Scientist: The surface this nanobody covers is mostly helical, and it belongs to a Pseudomonadota protein containing a putative MazG NTP pyrophosphohydrolase catalytic core domain.

The target sequence is: MTFQKKANAWAVACFGEEIARDKAERAHRFLEEALELVQAGGCTASEAHQLVDYVFGRPEGDVAVEIGDVMNTVAMFGTAYDIDIEAAAAIGLNRCWANIEKTRAKRAAKPSFSPLPE

The starting nanobody is: QVQLVESGGGLVQPGGSLRLSCAASGFTISDNLMTWVRQAPGKGPEWIADIWDDGTINRDDSTKGRFTISRDNAKNTLYLQMTSLKPEDTALYYCTAAVDDDNRDVTVTLYRGPGTQVTVSS

Structure prediction before any mutation:
Amino acid sequence: MTFQKKANAWAVACFGEEIARDKAERAHRFLEEALELVQAGGCTASEAHQLVDYVFGRPEGDVAVEIGDVMNTVAMFGTAYDIDIEAAAAIGLNRCWANIEKTRAKRAAKPSFSPLPE
Amino acid sequence: QVQLVESGGGLVQPGGSLRLSCAASGFTISDNLMTWVRQAPGKGPEWIADIWDDGTINRDDSTKGRFTISRDNAKNTLYLQMTSLKPEDTALYYCTAAVDDDNRDVTVTLYRGPGTQVTVSS
């Protein structure tokens, strides 16, 4: 079973299939975690805002292609920090399983799992 | 047809032990993610432990010293060994399986059994 299928199993167990497959929810959660990652790496809010303007001032790409580019850059980011990204991913997913009840409660208290307004 | 059937529940005194079984058919448990979950009356489902296709085991911190997940691949059966049982362990215990039904799909199908009741009372 691939890591992607293991992650899907958690999302479906935690929220049900509809929420697990909601594209807007997946995009907002992904971006939030990506911002937390670069913040931990020392990226400033000013740098993040400048990159927002840069990206959204250009034509949009293809989702499948951009997923590939994200995977490559996460791998290179991990190498820069001497972090095995596959090990980190496995640990993170195990933590998601351990916290499934807490995560459900957090979502129930917040109609959107995203910090953005509806 | 995927089926999961739990057994081994019952009434037990505090401090006692039980071994729960989850007999699986229609898929191979060693190729998939197997999970034990419990649900007490009036509460949401609570994850207890899982065992992955590669043999990795994860357990909830609050019960990991008392509850042990295992499997017998030859019998296609999942187990939960429970010891030092407490009244707060009273719940319906059921297993779930995340089954890869289609090798070309990026998703899995979740199945659950009907559960077996565990009641811890003096």

Numbering each chain sequentially, without an antibody scheme, how do they meet?

Colleague: The binder's CDR3 lies along the target's first helix, from Gln4 to Ala13. Its Leu33, Trp47 and Trp52 gather around target Trp97. All structures and effects here are model predictions, untested by experiment.

Scientist: What happens with D53V and V108T?

Colleague: They are predicted to weaken binding greatly relative to the start. Binder Asp53 normally forms a salt bridge with target Lys6, while binder Val108 rests against target Met1, Lys5 and Ala9. The candidate has no reliable pose, but removing a charge and making a packing residue polar could both hurt.

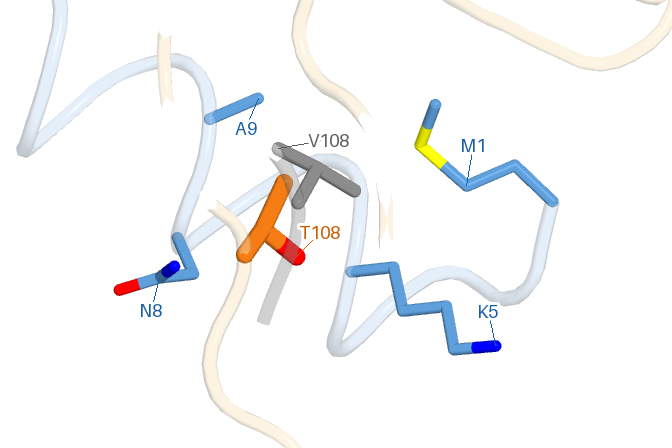
V108T is shown near target Met1, Lys5, Asn8 and Ala9, with the old side chain gray, the new one orange and the target blue. These views use one predicted model apiece and draw its polar contacts as dashes; the text counts only contacts that most of the models share.

Scientist: How about N58F with D105K?

Colleague: This pair is expected to enhance affinity and becomes the best design so far. Binder Phe58 gives up a hydrogen bond to target Asn94 but lies against both Asn94 and Ala90. Binder Lys105 makes a backbone hydrogen bond with target Lys5, which the aspartate only grazes. Either gain may outweigh binder Trp52 slipping off target Trp97.

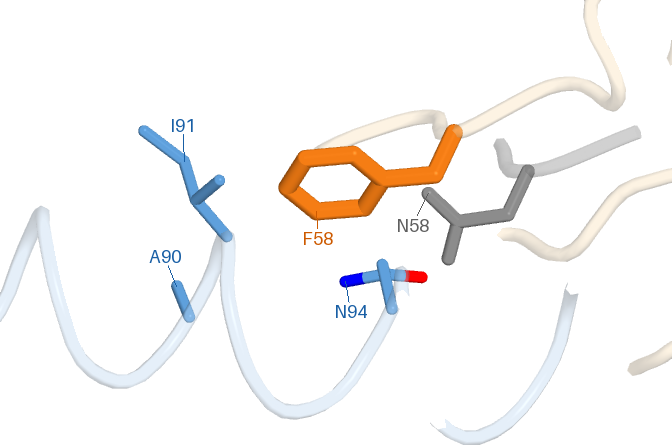
N58F is shown with target Ala90, Ile91 and Asn94.

Scientist: And F58G with V108W?

Colleague: Binding is predicted to weaken sharply, and the candidate cannot be placed with confidence. Glycine removes the ring covering target Ala90 and Asn94. Tryptophan is probably too large for the valine's place against the target's first helix.

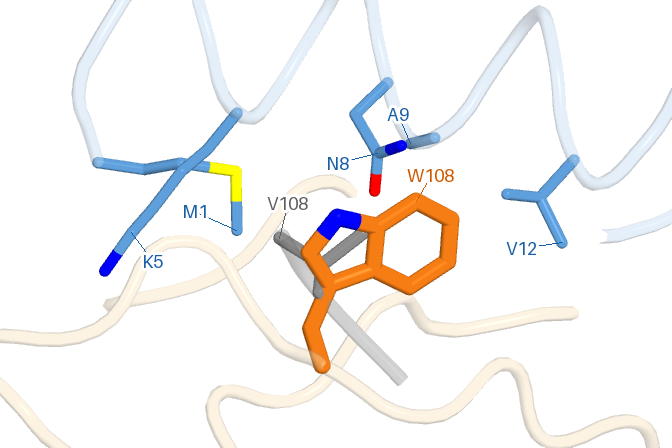
V108W is overlaid on the earlier design's pose beside target Met1, Lys5, Asn8, Ala9 and Val12.

Scientist: What do W52Y and L110M do?

Colleague: They are predicted to strengthen binding, and both carry forward. Binder Tyr52 keeps contact with target Lys6 and trades packing on Ala90 and Leu93 for a hydrogen bond to Trp97. Binder Met110 touches target Val12, where leucine also reaches Ala9 and Ala13. Elsewhere, binder Trp47 gains a backbone hydrogen bond with target Glu101, while the binder's Asp53 salt bridge disappears, so no single cause stands out.

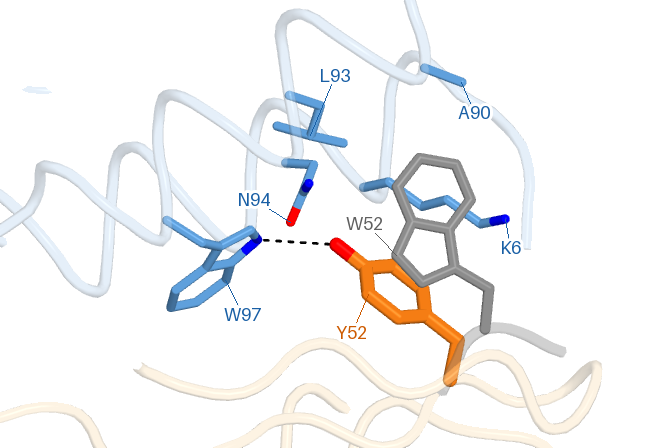
W52Y is shown among target Lys6, Ala90, Leu93, Asn94 and Trp97.

Scientist: What about R59M and R104S?

Colleague: These are expected to enhance affinity and are kept. Binder position 59 has no lasting target contact before or after. Binder Ser104 retains a backbone hydrogen bond with target Lys5, shedding both the arginine's salt bridge to target Glu17 and its closeness to target Arg21. Relief of repulsion may contribute, but the pair doesn't isolate it.

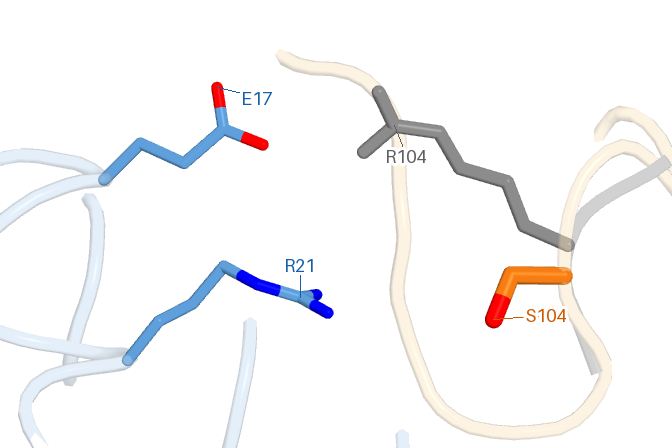
R104S is shown near target Glu17 and Arg21.

Scientist: How does L33D with Y52F fare?

Colleague: It is expected to reduce affinity greatly, and no dependable pose emerges. Binder Leu33 lies against target Met1, a nonpolar contact that probably suits aspartate poorly. Phenylalanine also lacks the hydroxyl that lets binder Tyr52 hydrogen-bond to target Trp97.

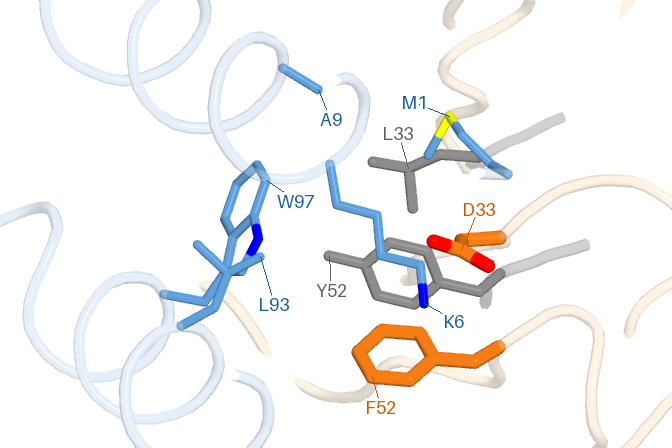
L33D and Y52F are shown with target Met1, Lys6, Ala9, Leu93 and Trp97.

Scientist: And Y52F paired with M110D?

Colleague: That is also predicted to weaken binding severely, with the placement uncertain. Aspartate puts a charge where binder Met110 now meets the target's nonpolar Ala9 and Val12. The missing tyrosine hydroxyl is a shared suspect, but each time it comes with another plausible cause.

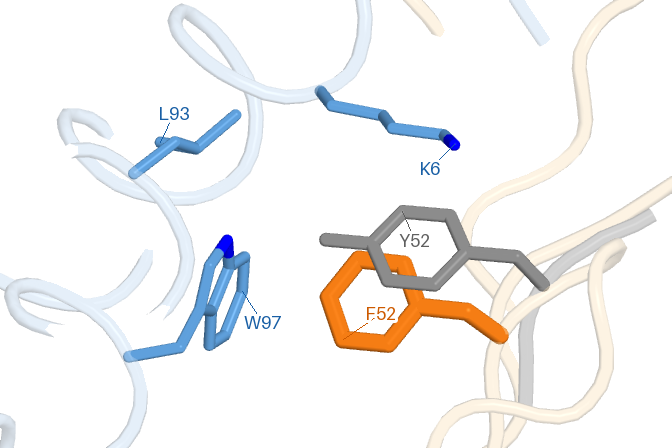
Y52F is shown beside target Lys6, Leu93 and Trp97.

Scientist: What follows from D100P and T107V?

Colleague: They are expected to reduce affinity steeply. Proline removes binder Asp100's salt bridge to target Lys5 and may distort CDR3. Valine resembles binder Thr107 in shape but offers no hydroxyl beside the target's polar Asn8. Without a trustworthy pose, these explanations are tentative.

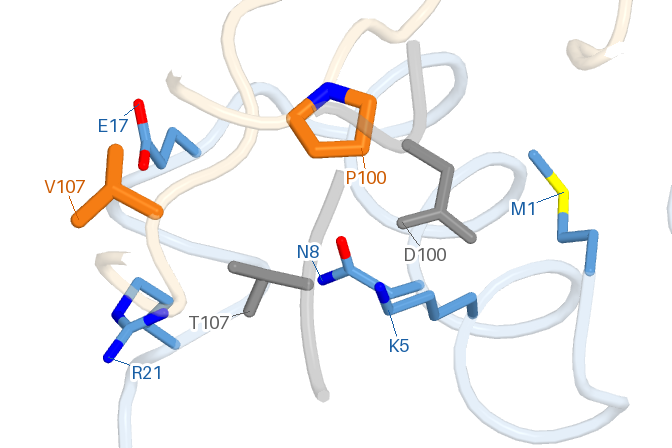
D100P and T107V are overlaid on the earlier design's pose near target Met1, Lys5, Asn8, Glu17 and Arg21.

Scientist: Suppose the mutations are A98D and S104N?

Colleague: Binding is predicted to weaken greatly, and the arrangement is unresolved. Binder Ala98 just brushes target Met1 and Ala9, so a larger, charged residue may fit badly. Binder Ser104 has a backbone hydrogen bond with target Lys5, which asparagine could in principle keep.

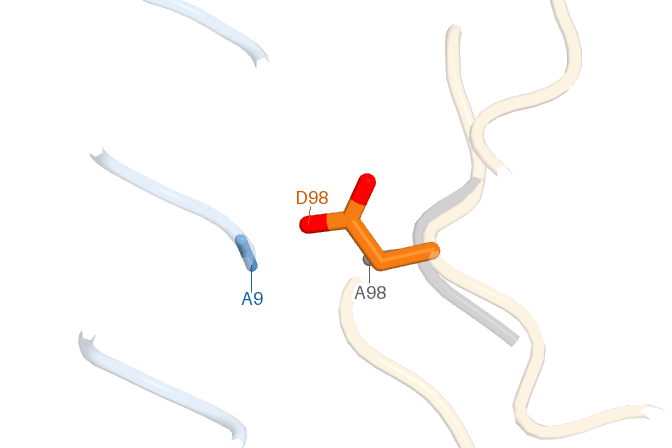
A98D is overlaid on the earlier design's pose next to target Ala9.

Scientist: What about F58Y with T107K?

Colleague: The pair is expected to reduce affinity sharply. Binder Thr107 rests on target Asn8, whereas lysine brings a positive charge near target Arg21, probably causing repulsion. Binder Tyr58 keeps target Asn94 but loses the phenylalanine's current contact with target Trp97, whose hydrogen bond to binder Asp50 also goes.

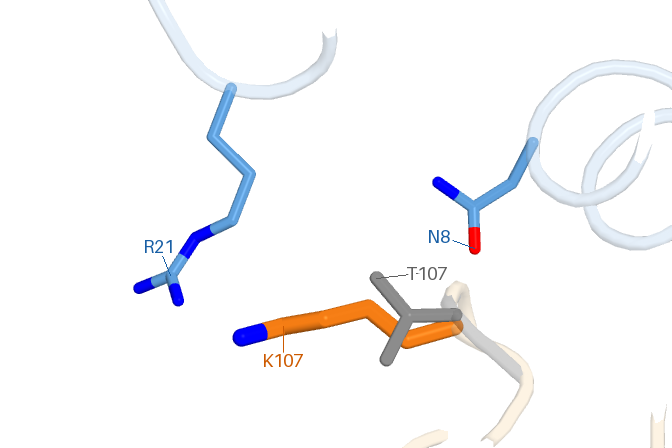
T107K is shown with target Asn8 and Arg21.

Scientist: And F58Y alongside N32Y?

Colleague: This candidate is predicted to weaken binding greatly and has no convincing pose. Binder Asn32 only skims target Met1, and tyrosine adds considerable bulk there. A hydroxyl at binder position 58 might also upset packing against target Asn94 and Trp97.

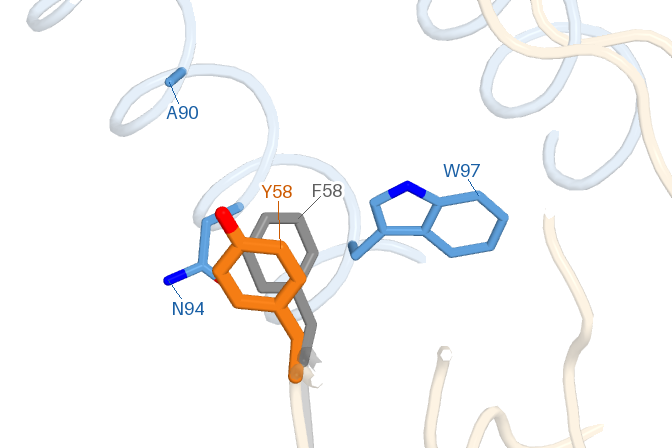
F58Y is overlaid on the earlier design's pose with target Ala90, Asn94 and Trp97.

Scientist: How do T107Y and V108Y compare with the best design so far?

Colleague: They are expected to reduce affinity by a wide margin, leaving the pose in doubt. Binder Thr107 and Val108 sit close against the target helix, with Val108 making a backbone hydrogen bond to target Asn8. Adjacent bulky rings probably prevent such a close approach.

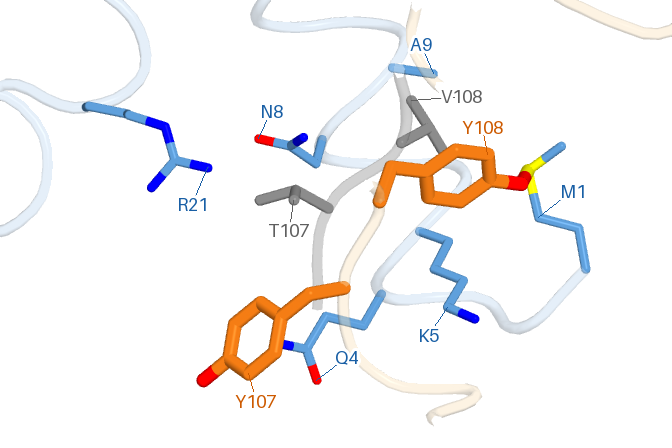
V108Y and T107Y are shown with target Met1, Gln4, Lys5, Asn8, Ala9 and Arg21.

Scientist: What do D50V and V106H give?

Colleague: They are predicted to weaken binding severely. Valine cannot reproduce binder Asp50's hydrogen bond to target Trp97, and histidine may fit poorly where binder Val106 meets target Gln4. There is no reliable structure to distinguish these possibilities.

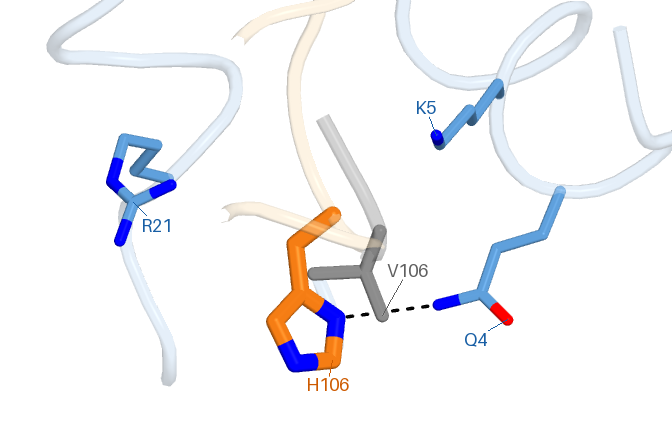
V106H is shown near target Gln4, Lys5 and Arg21.

Scientist: And D50H with S104R?

Colleague: This combination is expected to enhance affinity, making it the best design so far. Binder His50 packs against target Trp97 without the aspartate's hydrogen bond, while the restored binder Arg104 loses serine's backbone bond to target Lys5. Binder Trp47 leaves target Ala98 to binder Phe58 and gains the target's Ala13 and Arg104. That repacking may explain the gain. Since swaps in both directions at binder position 104 accompany improvements, neither residue is clearly preferred.

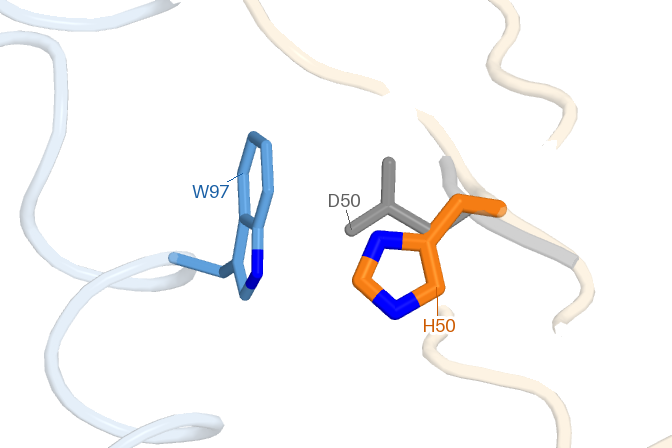
D50H is shown beside target Trp97.

Scientist: What happens with D102W and T107D?

Colleague: Binding is predicted to weaken greatly. Binder Asp107 swaps packing on target Asn8 for a salt bridge with target Arg21, while binder Trp102 loses the backbone hydrogen bond to target Lys5. Binder Glu46 also approaches the like-charged target Glu101. Together these costs may exceed the bridge's value.

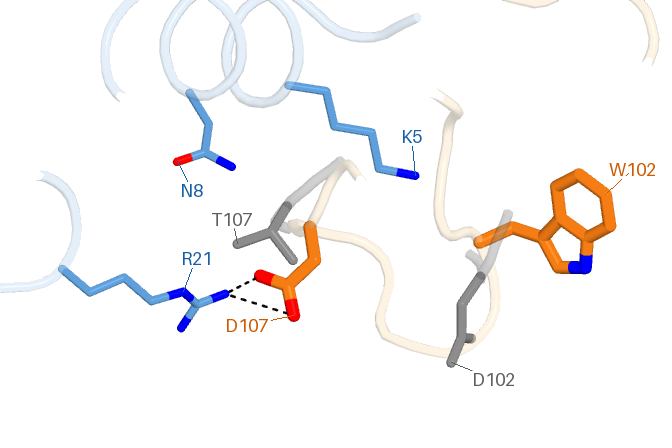
T107D and D102W are shown with target Lys5, Asn8 and Arg21.

Scientist: What if T107D comes with F58L?

Colleague: That too is expected to reduce affinity sharply. Binder Asp107 now contacts both target Asn8 and Arg21, and binder Leu58 touches target Asn94 and Trp97 but not Ala98. Binder Trp47 loses target Ala13 and Arg104, and binder Asp102 loses its backbone bond. An added salt bridge seems no guarantee when the wider interface shifts.

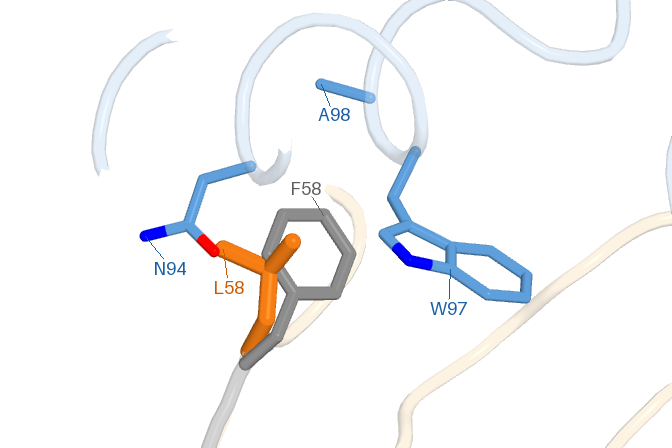
F58L is shown against target Asn94, Trp97 and Ala98.

Scientist: How about F58H and V106T?

Colleague: They are predicted to weaken binding greatly. Binder Thr106 still meets target Gln4, but binder His58 leaves target Trp97 and Ala98 to hydrogen-bond with Asn94. Binder Trp47 and Asp102 lose the same contacts as in the previous candidate. Lost packing is a plausible cause, though neither mutation is isolated.

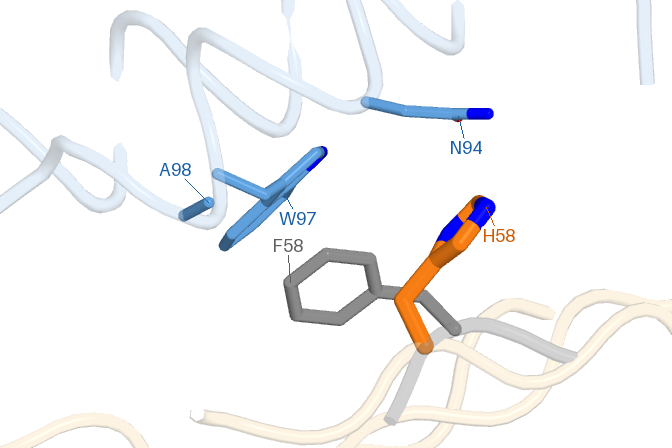
F58H is shown with target Asn94, Trp97 and Ala98.

Scientist: And H50D with F58Y?

Colleague: The pair is expected to reduce affinity steeply. Binder Asp50 still touches target Trp97, but binder Tyr58 shifts from target Trp97 and Ala98 to Asn94. Binder Trp47 again loses target Ala13 and Arg104, suggesting that these aromatic residues pack as a group.

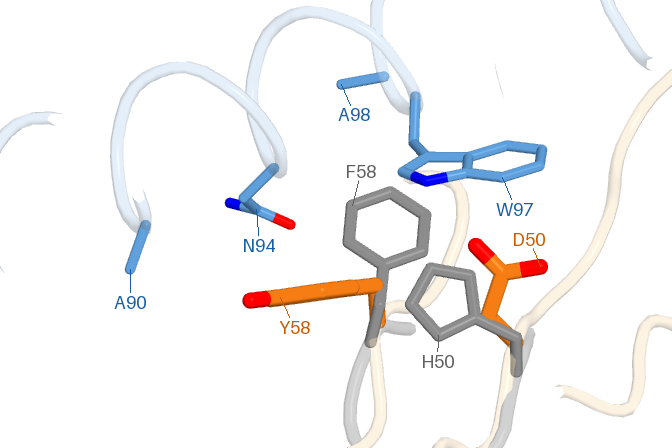
F58Y and H50D are shown near target Ala90, Asn94, Trp97 and Ala98.

Scientist: What do H50V and D100Q do?

Colleague: They are predicted to weaken binding severely, with no credible placement. Valine removes the binder's histidine ring from target Trp97. Neutral glutamine cannot replace binder Asp100's salt bridge to target Lys5, and either loss could matter.

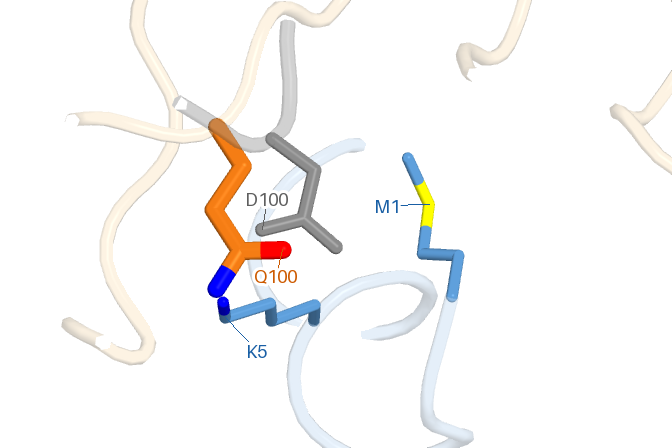
D100Q is overlaid on the earlier design's pose beside target Met1 and Lys5.

Scientist: Which design is best overall?

Colleague: The one carrying D50H, W52Y, N58F, R59M, D105K and L110M, which together are predicted to strengthen binding greatly over the start. Its interface is modelled with confidence.

Its sequence is: QVQLVESGGGLVQPGGSLRLSCAASGFTISDNLMTWVRQAPGKGPEWIAHIYDDGTIFMDDSTKGRFTISRDNAKNTLYLQMTSLKPEDTALYYCTAAVDDDNRKVTVTMYRGPGTQVTVSS

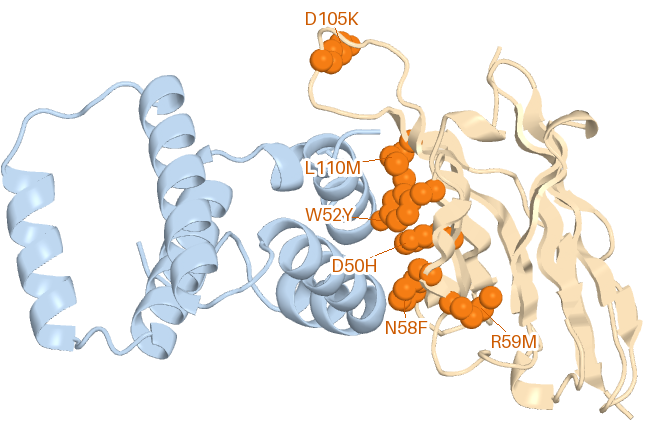
The whole complex shows the target in pale blue and the binder in pale orange, with side chains that differ from the start as orange spheres.

Scientist: So what does this target want from a binder?

Colleague: The predictions favor aromatic rings around target Trp97, supplied by binder Trp47, His50 and Phe58. Nearby, binder Tyr52 covers target Lys6, while the binder's nonpolar Leu33 and hydrogen-bonding Asp53 hold target Met1.

Along the first helix, they favor a negative charge at binder position 100 for target Lys5, supported by backbone hydrogen bonds from binder Asp102 and Lys105. The binder's compact Val106, Thr107 and Val108 follow target Gln4, Asn8 and Ala9, and its nonpolar Met110 covers target Val12.

They disfavor aspartate at binder positions 33, 98 and 110, bulky rings at 107 and 108, either charge at 107, and replacing Phe58 or Asp100. Because the mutations come in pairs, each single-position preference remains an inference.